# Fitting a minibinder to a YmfL family protein

The starting design is a 66-residue minibinder that lays a sheet of strands against a YmfL family putative regulatory protein from Pseudomonadaceae. Nothing here is measured: the structures and binding outcomes are all computed predictions.

Target sequence: MNHAILDTRKKVMSKVCTSFAGGIECAATFLGYERAKQLENRVYGSAGSAPMADSEIHALEQVQGTYHLPEYICAMYGGVFVRLPEGVADNVDLHSLSIQAAARRGKVDMLIAAALADGEIDAKEAEEIMAVHRKHVAARHEEVSATIALYAKRA

Starting binder sequence: DKFKKFSLEELIELLKNKKPFKFKKGKITVFAIKSKDSLIFARLSKKKIEVFIYKNGKKYKKIIKI

The two are predicted to dock like this:
Amino acid sequence: MNHAILDTRKKVMSKVCTSFAGGIECAATFLGYERAKQLENRVYGSAGSAPMADSEIHALEQVQGTYHLPEYICAMYGGVFVRLPEGVADNVDLHSLSIQAAARRGKVDMLIAAALADGEIDAKEAEEIMAVHRKHVAARHEEVSATIALYAKRA
Amino acid sequence: DKFKKFSLEELIELLKNKKPFKFKKGKITVFAIKSKDSLIFARLSKKKIEVFIYKNGKKYKKIIKI
């Protein structure tokens, strides 16, 4: 399901490294560093260190099954990251996806209606609306992508 | 302890029987296999293979010289 999108590269690097199995020491060893301090310096920008390469973050995320980096990058461009389904869904699966997307749409509409009750939308209300809207976009994209995958013509 | 007798040939068989994640940086190659409750990975260099096993909150390391 959707989770909070990390809004800086430093937060992404820190989350990916510290949540890695065995912690940042294990992540550093996995990436080929001799010492965890070397990776820590890159995560936090210490001692003038350059940040981690995208390939290093990607490698850790492949092992853990997370998507913090692409979610961060997509948010920078005003977009949303949504994974394509890996398999073919049956009609029951498509129906469930449709219901989930519709429920998210309804929640967005309810939040907008509530925010407009006083004739204005403040910054906090706008952030809340957009957070739920991003969840709806992800759910709808997943529904559409699964439909395409299910009925796609094969060569 | 099964870990302490882990040989090069057993590592190769494990990697062939699983679909490991692979990462290469410079002259070091790393293969990783993650299951529900464990992570096993091997760092390959010219003279040794370092095998790391993280399971149930504990870490194990073994060096296989080649």

On the binder's first strand, Phe21 rests against target Gln62 and Val63, Phe23 meets target Phe30, Leu31 and Ala59, and Lys25 pairs with target Glu56. On the second, binder Val30 and Ala32 cover target Phe30, while Lys34 lies along target Val63 and Gln64.

The third strand sets Leu39 against target Phe20 and Ala21, Phe41 against target Cys26, Thr29 and Phe30, and Arg43 against target Thr29. Farther along, binder Phe52 touches target Thr29, Tyr54 touches target Gly22, and Lys59 forms a salt bridge with target Glu25.

Each variant mutates the incumbent, the best binder so far, and is compared with it.

## Variant 1

Q: What predicted consequence do L39D and F41W have for binding?

A: Modelled binding becomes weaker. The variant cannot be placed reliably, so its contacts are unknown. Aspartate may bring an unpaired charge to target Phe20 and Ala21, and tryptophan may crowd the helix bearing target Cys26, Thr29 and Phe30. Either could be responsible.

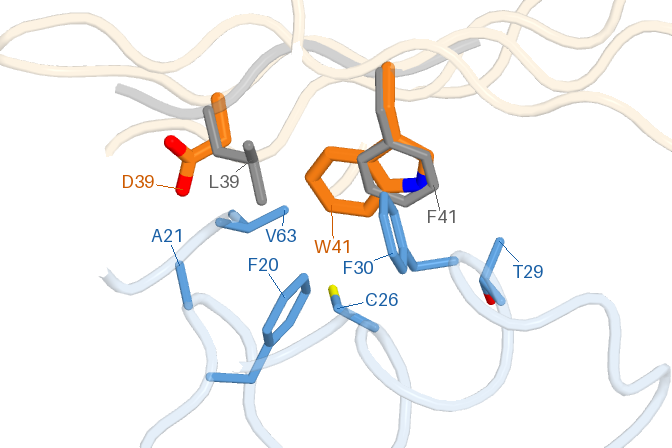
F41W and L39D near target Phe20, Ala21, Cys26, Thr29 and Phe30, with old side chains gray, new ones orange and target residues blue. The close-ups each come from a single predicted structure, whose polar contacts are dashed; only those that persist from model to model count as bonds in the text.

## Variant 2

Q: Is F21K expected to enhance or reduce affinity?

A: It is expected to reduce it, and no dependable pose emerges. The original ring lies against target Gln62 and Val63, which offer no negative charge to compensate for burying a lysine. This spot probably prefers a nonpolar side chain.

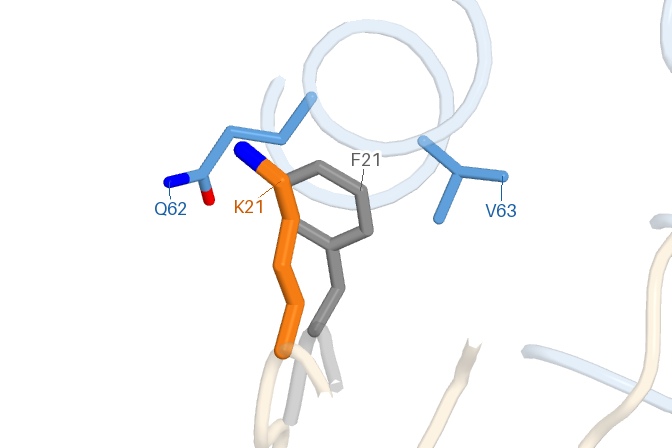
F21K beside target Gln62 and Val63.

## Variant 3

Q: Put plainly, do F21L and K59R help or harm predicted binding?

A: Neither, really, in the model. Leucine keeps the contacts with target Gln62 and Val63, and arginine keeps the salt bridge to target Glu25. Binder Arg43 gains a hydrogen bond to the backbone of target Tyr33, while binder Lys34 leaves target Val63. Position 21 seems not to need an aromatic ring, but the starting design remains the incumbent.

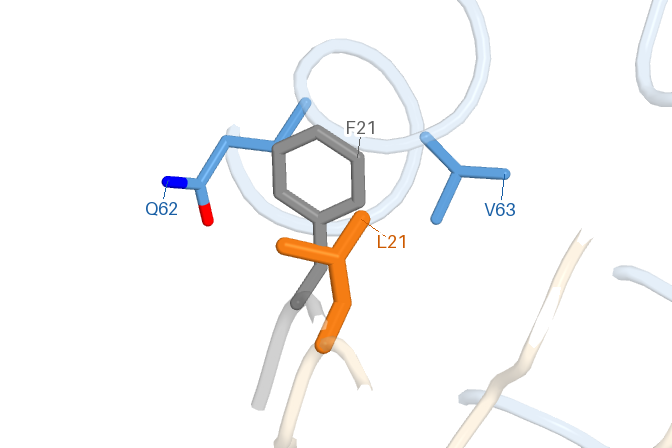
F21L beside target Gln62 and Val63.

## Variant 4

Q: Does the F52Y and K59L variant retain less predicted affinity than the incumbent?

A: No, it is predicted to hold more, and both mutations carry forward. Tyr52, on the fourth strand, keeps the contact with target Thr29. Leu59, on the fifth, gives up the bridge to target Glu25 and only grazes target Cys26. Binder Arg43 gains a hydrogen bond to the backbone of target Phe30. The salt bridge appears dispensable, though these contacts do not show which mutation brings the gain.

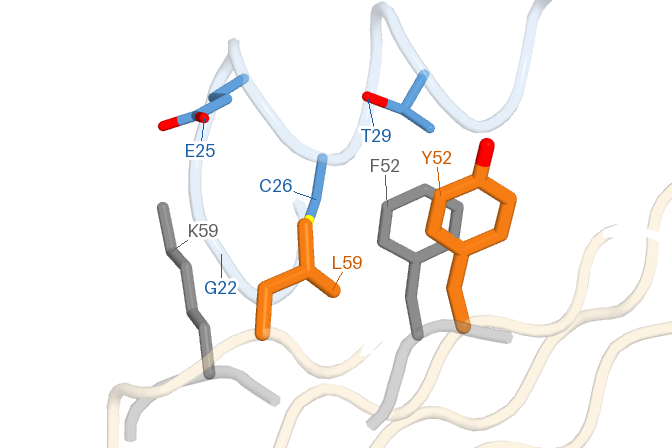
F52Y and K59L near target Glu25, Cys26 and Thr29.

## Variant 5

Q: What do K34R and F41W do to modelled binding?

A: Predicted binding weakens. Arg34 only brushes target Val63 and Gln64, where lysine sat snugly. Trp41 keeps target Phe30 but trades target Thr29 for Cys26. Binder Leu39 reaches target Val63, while Arg43 loses its backbone hydrogen bond. The larger side chains may unsettle the sheet, although neither is tested alone.

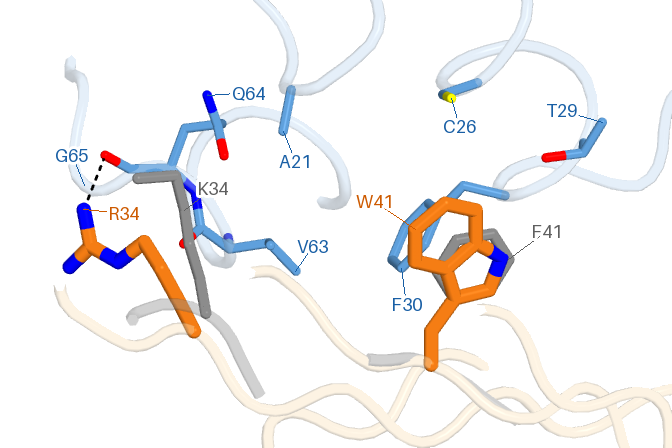
K34R and F41W with target Cys26, Thr29, Phe30, Val63 and Gln64.

## Variant 6

Q: Is F21W expected to raise or lower affinity?

A: It is expected to lower it, and the binder's placement becomes uncertain. Phenylalanine and leucine both fit against target Gln62 and Val63, so tryptophan's double ring may simply be too large.

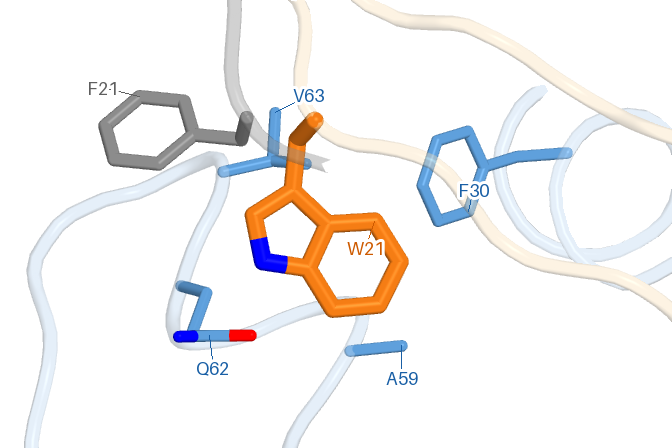
F21W near target Phe30, Ala59, Gln62 and Val63.

## Variant 7

Q: Do F23A and R43K help or harm binding in the prediction?

A: They harm predicted binding severely, leaving no trustworthy pose. Alanine removes the ring that covers target Leu31 and Ala59. Lysine keeps the charge of Arg43 but may lack the reach or geometry for its hydrogen bond to the backbone of target Phe30. The two effects cannot be separated.

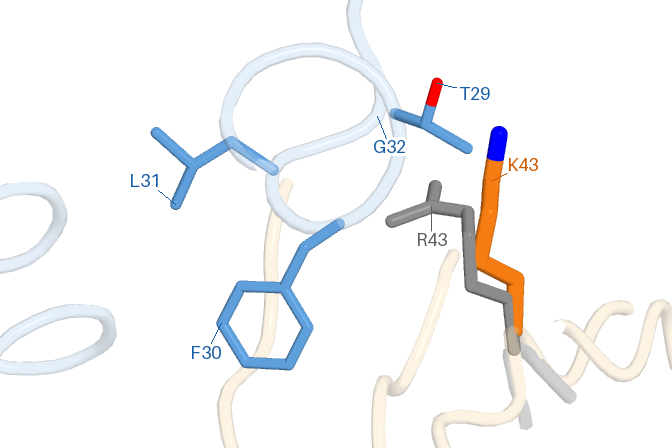
R43K near target Thr29, Phe30, Leu31 and Gly32.

## Variant 8

Q: Is the R43D and Y54L variant predicted to retain less affinity than the incumbent?

A: Yes, far less by prediction, and its position on the target is unresolved. Aspartate cannot donate the side-chain hydrogen bond that Arg43 offers the backbone of target Phe30. Leucine replaces a flat ring lying over target Ala21 and Gly22, and may cover that loop less well. Both could contribute.

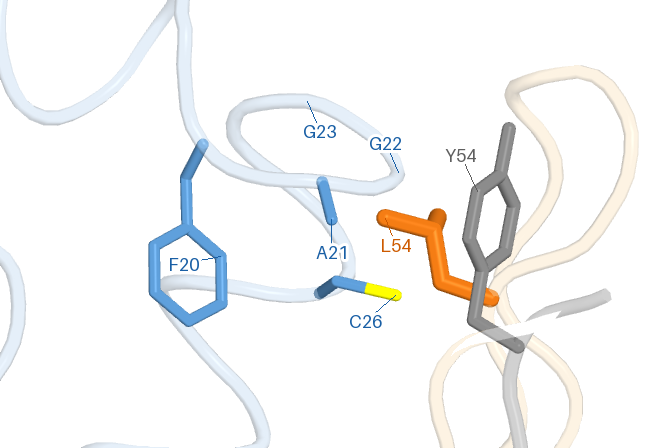
Y54L near target Phe20, Ala21 and Gly22, with the two binders superimposed.

## Variant 9

Q: What is the computed consequence of F23Q and L39F for binding?

A: Computed binding becomes weaker, with no reliable arrangement to inspect. Glutamine puts a polar amide where a ring meets target Leu31 and Ala59. Phenylalanine adds bulk where leucine fits against target Phe20 and Ala21. Either mismatch is a plausible cause.

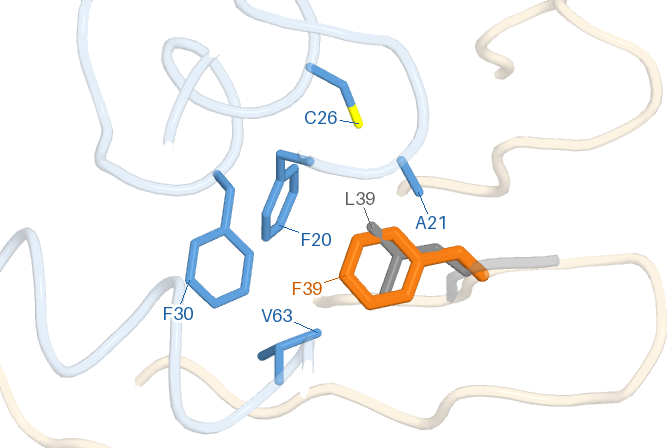
L39F near target Phe20, Ala21 and Phe30.

## Variant 10

Q: Is V30I expected to be affinity-enhancing or affinity-reducing?

A: It is expected to be neither. Isoleucine leans on target Phe30 just as valine does, and its extra carbon finds no new partner. Both are branched, nonpolar residues suited to a strand. The incumbent keeps its valine.

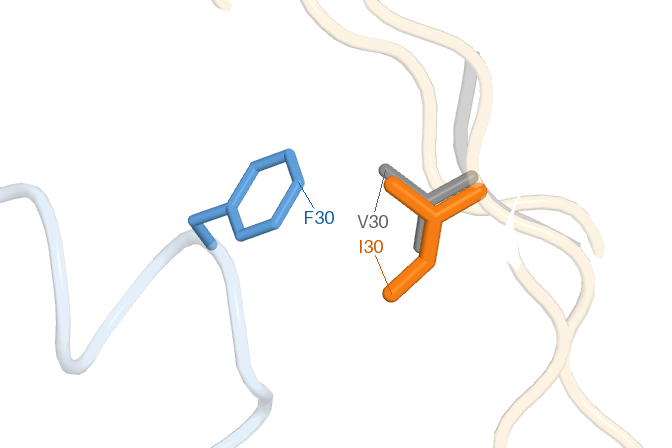
V30I beside target Phe30.

## Variant 11

Q: In plain terms, are K25P and R43V predicted to help or harm binding?

A: They are predicted to harm it greatly, and no credible pose results. Proline removes the charge that pairs with target Glu56 and may distort the first strand. Valine's side chain cannot replace the hydrogen bond from Arg43 to the backbone of target Phe30. Their shares of the loss are unknown.

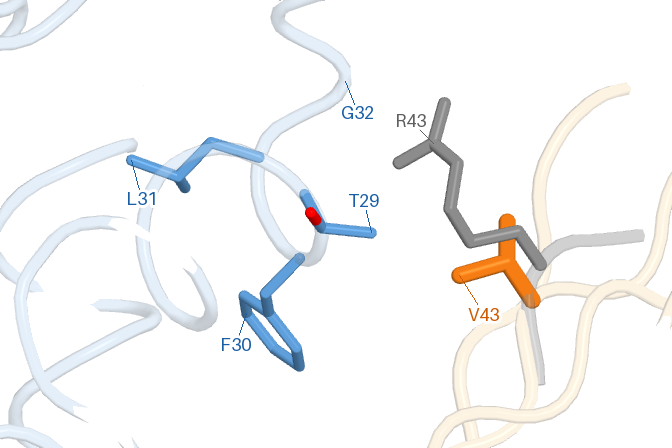
R43V near target Thr29, Phe30, Leu31 and Gly32, with the two binders superimposed.

## Variant 12

Q: Does the F23K variant keep less modelled affinity than the incumbent?

A: Yes, it keeps less in the model, and its placement is doubtful. This mutation stands alone, so the loss traces to position 23. Together with the alanine and glutamine variants, it suggests that target Leu31 and Ala59 want a large nonpolar partner.

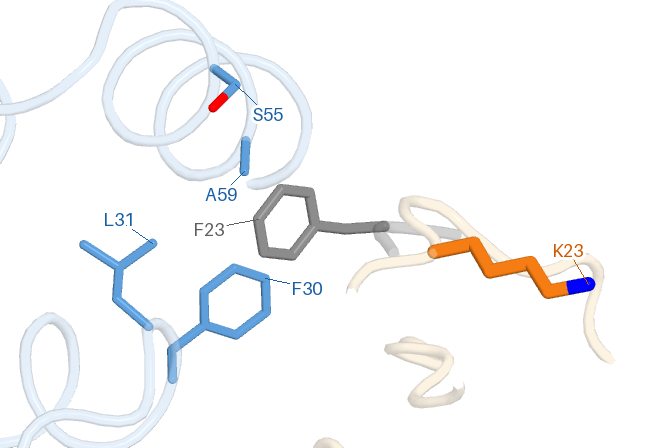
F23K near target Phe30, Leu31 and Ala59, with the two binders superimposed.

## Variant 13

Q: What consequence do F21V and K25R have for predicted binding?

A: Predicted binding becomes stronger, and both mutations join the incumbent. Val21 keeps target Gln62 and Val63 and adds target Phe30. Arg25 preserves the bridge to target Glu56, lies against target Gly32 and Tyr33, and hydrogen-bonds to target Tyr33 and the backbone of Leu31. It also comes close to the like charge of target Arg42.

Binder Phe23 gains target Ser55 and Glu56, and binder Lys34 swaps packing against target Gln64 for a hydrogen bond to it. Binder Leu39 loses target Ala21, and Arg43 loses its bond to the backbone of target Phe30. Arginine's broad polar tip and valine's compactness could each explain the gain, as neither is isolated.

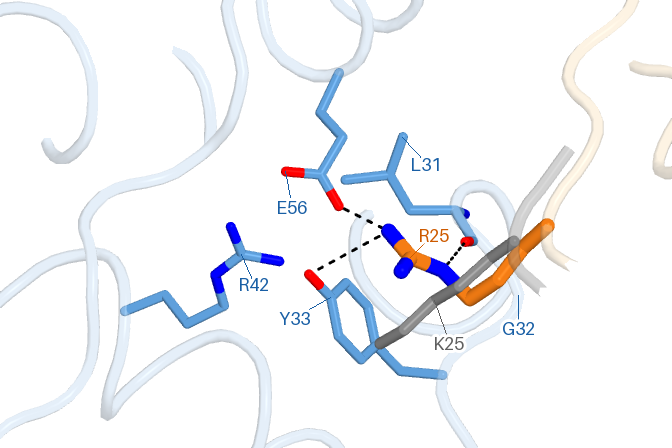
K25R among target Leu31, Gly32, Tyr33, Arg42 and Glu56, with the two binders superimposed.

## Variant 14

Q: Are R25L and A32K expected to enhance or reduce affinity?

A: They are expected to reduce it sharply, and the modelled pose is unreliable. Leucine can make neither arginine's hydrogen bonds nor its bridge to target Glu56. Lysine puts a long, charged chain where a small alanine meets target Phe30. Either change might disrupt the fit.

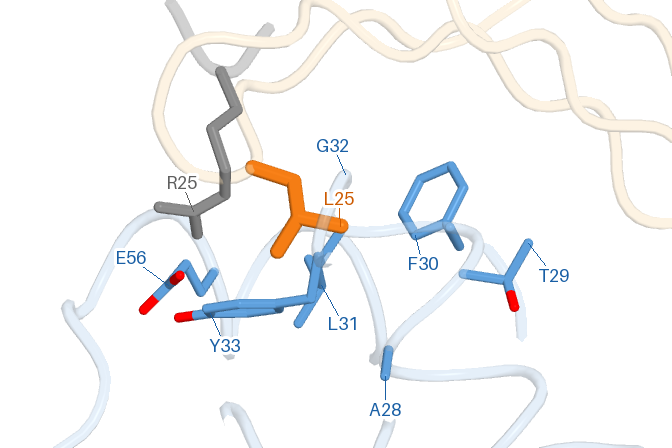
R25L near target Leu31, Gly32, Tyr33 and Glu56, with the two binders superimposed.

## Variant 15

Q: Do F23Q and V30E help or harm computed binding?

A: They do great harm to computed binding, and the binder finds no convincing seat. Both original residues touch target Phe30, and binder Phe23 also spans target Leu31, Ser55, Glu56 and Ala59. An amide and an acid together probably make a poor cover for this largely hydrophobic patch.

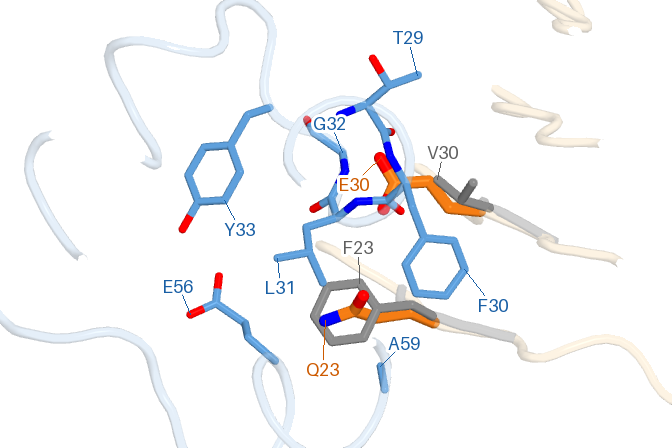
F23Q and V30E near target Phe30, Leu31, Glu56 and Ala59, with the two binders superimposed.

## Variant 16

Q: Does the F41M variant retain less predicted affinity than the incumbent?

A: No, it is predicted to hold more, and it becomes the incumbent. Methionine keeps target Cys26, Thr29 and Phe30 while giving up target Phe20. Binder Ala32 now reaches target Val63, and binder Lys34 and Leu39 reach target Ala21. In exchange, binder Phe23 leaves target Ser55, Lys34 loses its hydrogen bond to target Gln64, and Arg43 stops packing against target Thr29. A slimmer, flexible side chain may let the sheet settle better, which also fits the results with tryptophan.

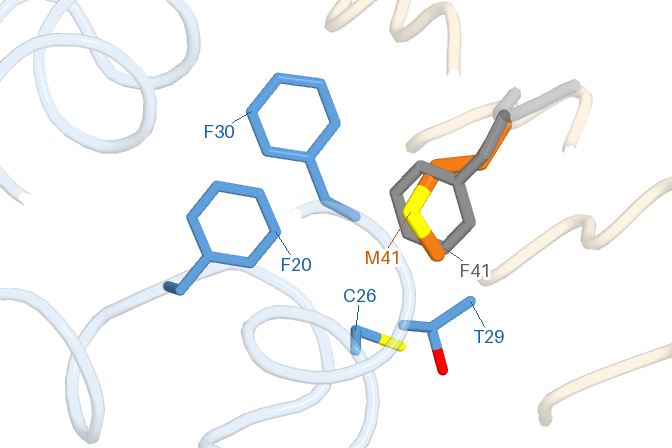
F41M with target Phe20, Cys26, Thr29 and Phe30.

## Variant 17

Q: What predicted effect does R43H have on binding?

A: Modelled binding becomes weaker. The incumbent's arginine hydrogen-bonds to the backbones of target Thr29 and Tyr33, lies against target Gly32 and forms a salt bridge with target Glu34. Histidine keeps the bond to Thr29 and rests on that residue, but loses the others.

Binder Phe23, Lys34 and Tyr54 gain target Ser55, Gln64 and Cys26 respectively, while binder Val21, Ala32 and Lys34 lose target Phe30, Val63 and Ala21. Shorter and mostly uncharged, histidine probably cannot hold the target's loop as arginine does.

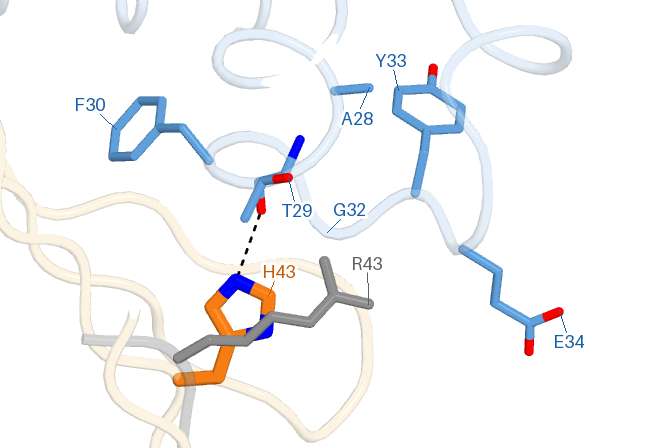
R43H near target Thr29, Gly32, Tyr33 and Glu34.

## The resulting design

The best design overall is variant 16, which carries F21V, K25R, F41M, F52Y and K59L. It is predicted to bind far better than the starting design, and its interface is modelled with confidence.

Final binder sequence: DKFKKFSLEELIELLKNKKPVKFKRGKITVFAIKSKDSLIMARLSKKKIEVYIYKNGKLYKKIIKI

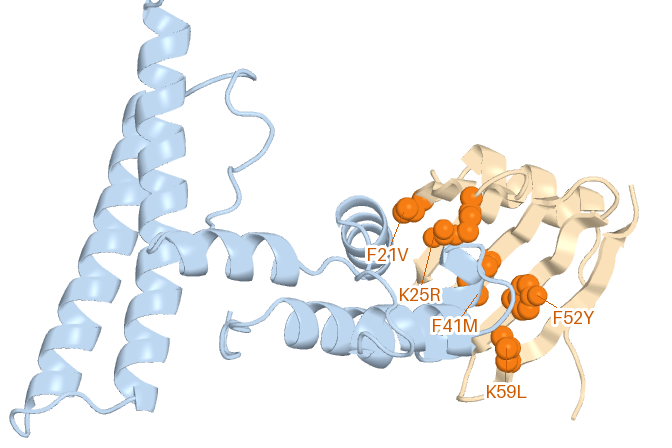
The whole final complex, with the target pale blue, the binder pale orange and the side chains that differ from the start as orange spheres.

## What this target wants

The predictions favor a nonpolar core around target Phe30. That means phenylalanine at binder position 23, flexible methionine at 41, valine or isoleucine at 30, and a hydrophobic residue no larger than phenylalanine at 21. Binder Ala32 and Leu39 complete this surface, though they are only ever changed alongside other residues.

At the rim, the predictions favor arginine at binder positions 25 and 43. Both hydrogen-bond to the target's backbone, and they pair with target Glu56 and Glu34 respectively. The evidence is firmer for position 43, which is tested alone. Binder Tyr52 and Tyr54 cover target Thr29 and the Ala21–Gly22 loop, and a salt bridge to target Glu25 appears optional.

The predictions argue against charged or polar side chains in the core, tryptophan at binder position 21 and probably at 41, and shorter replacements for either arginine.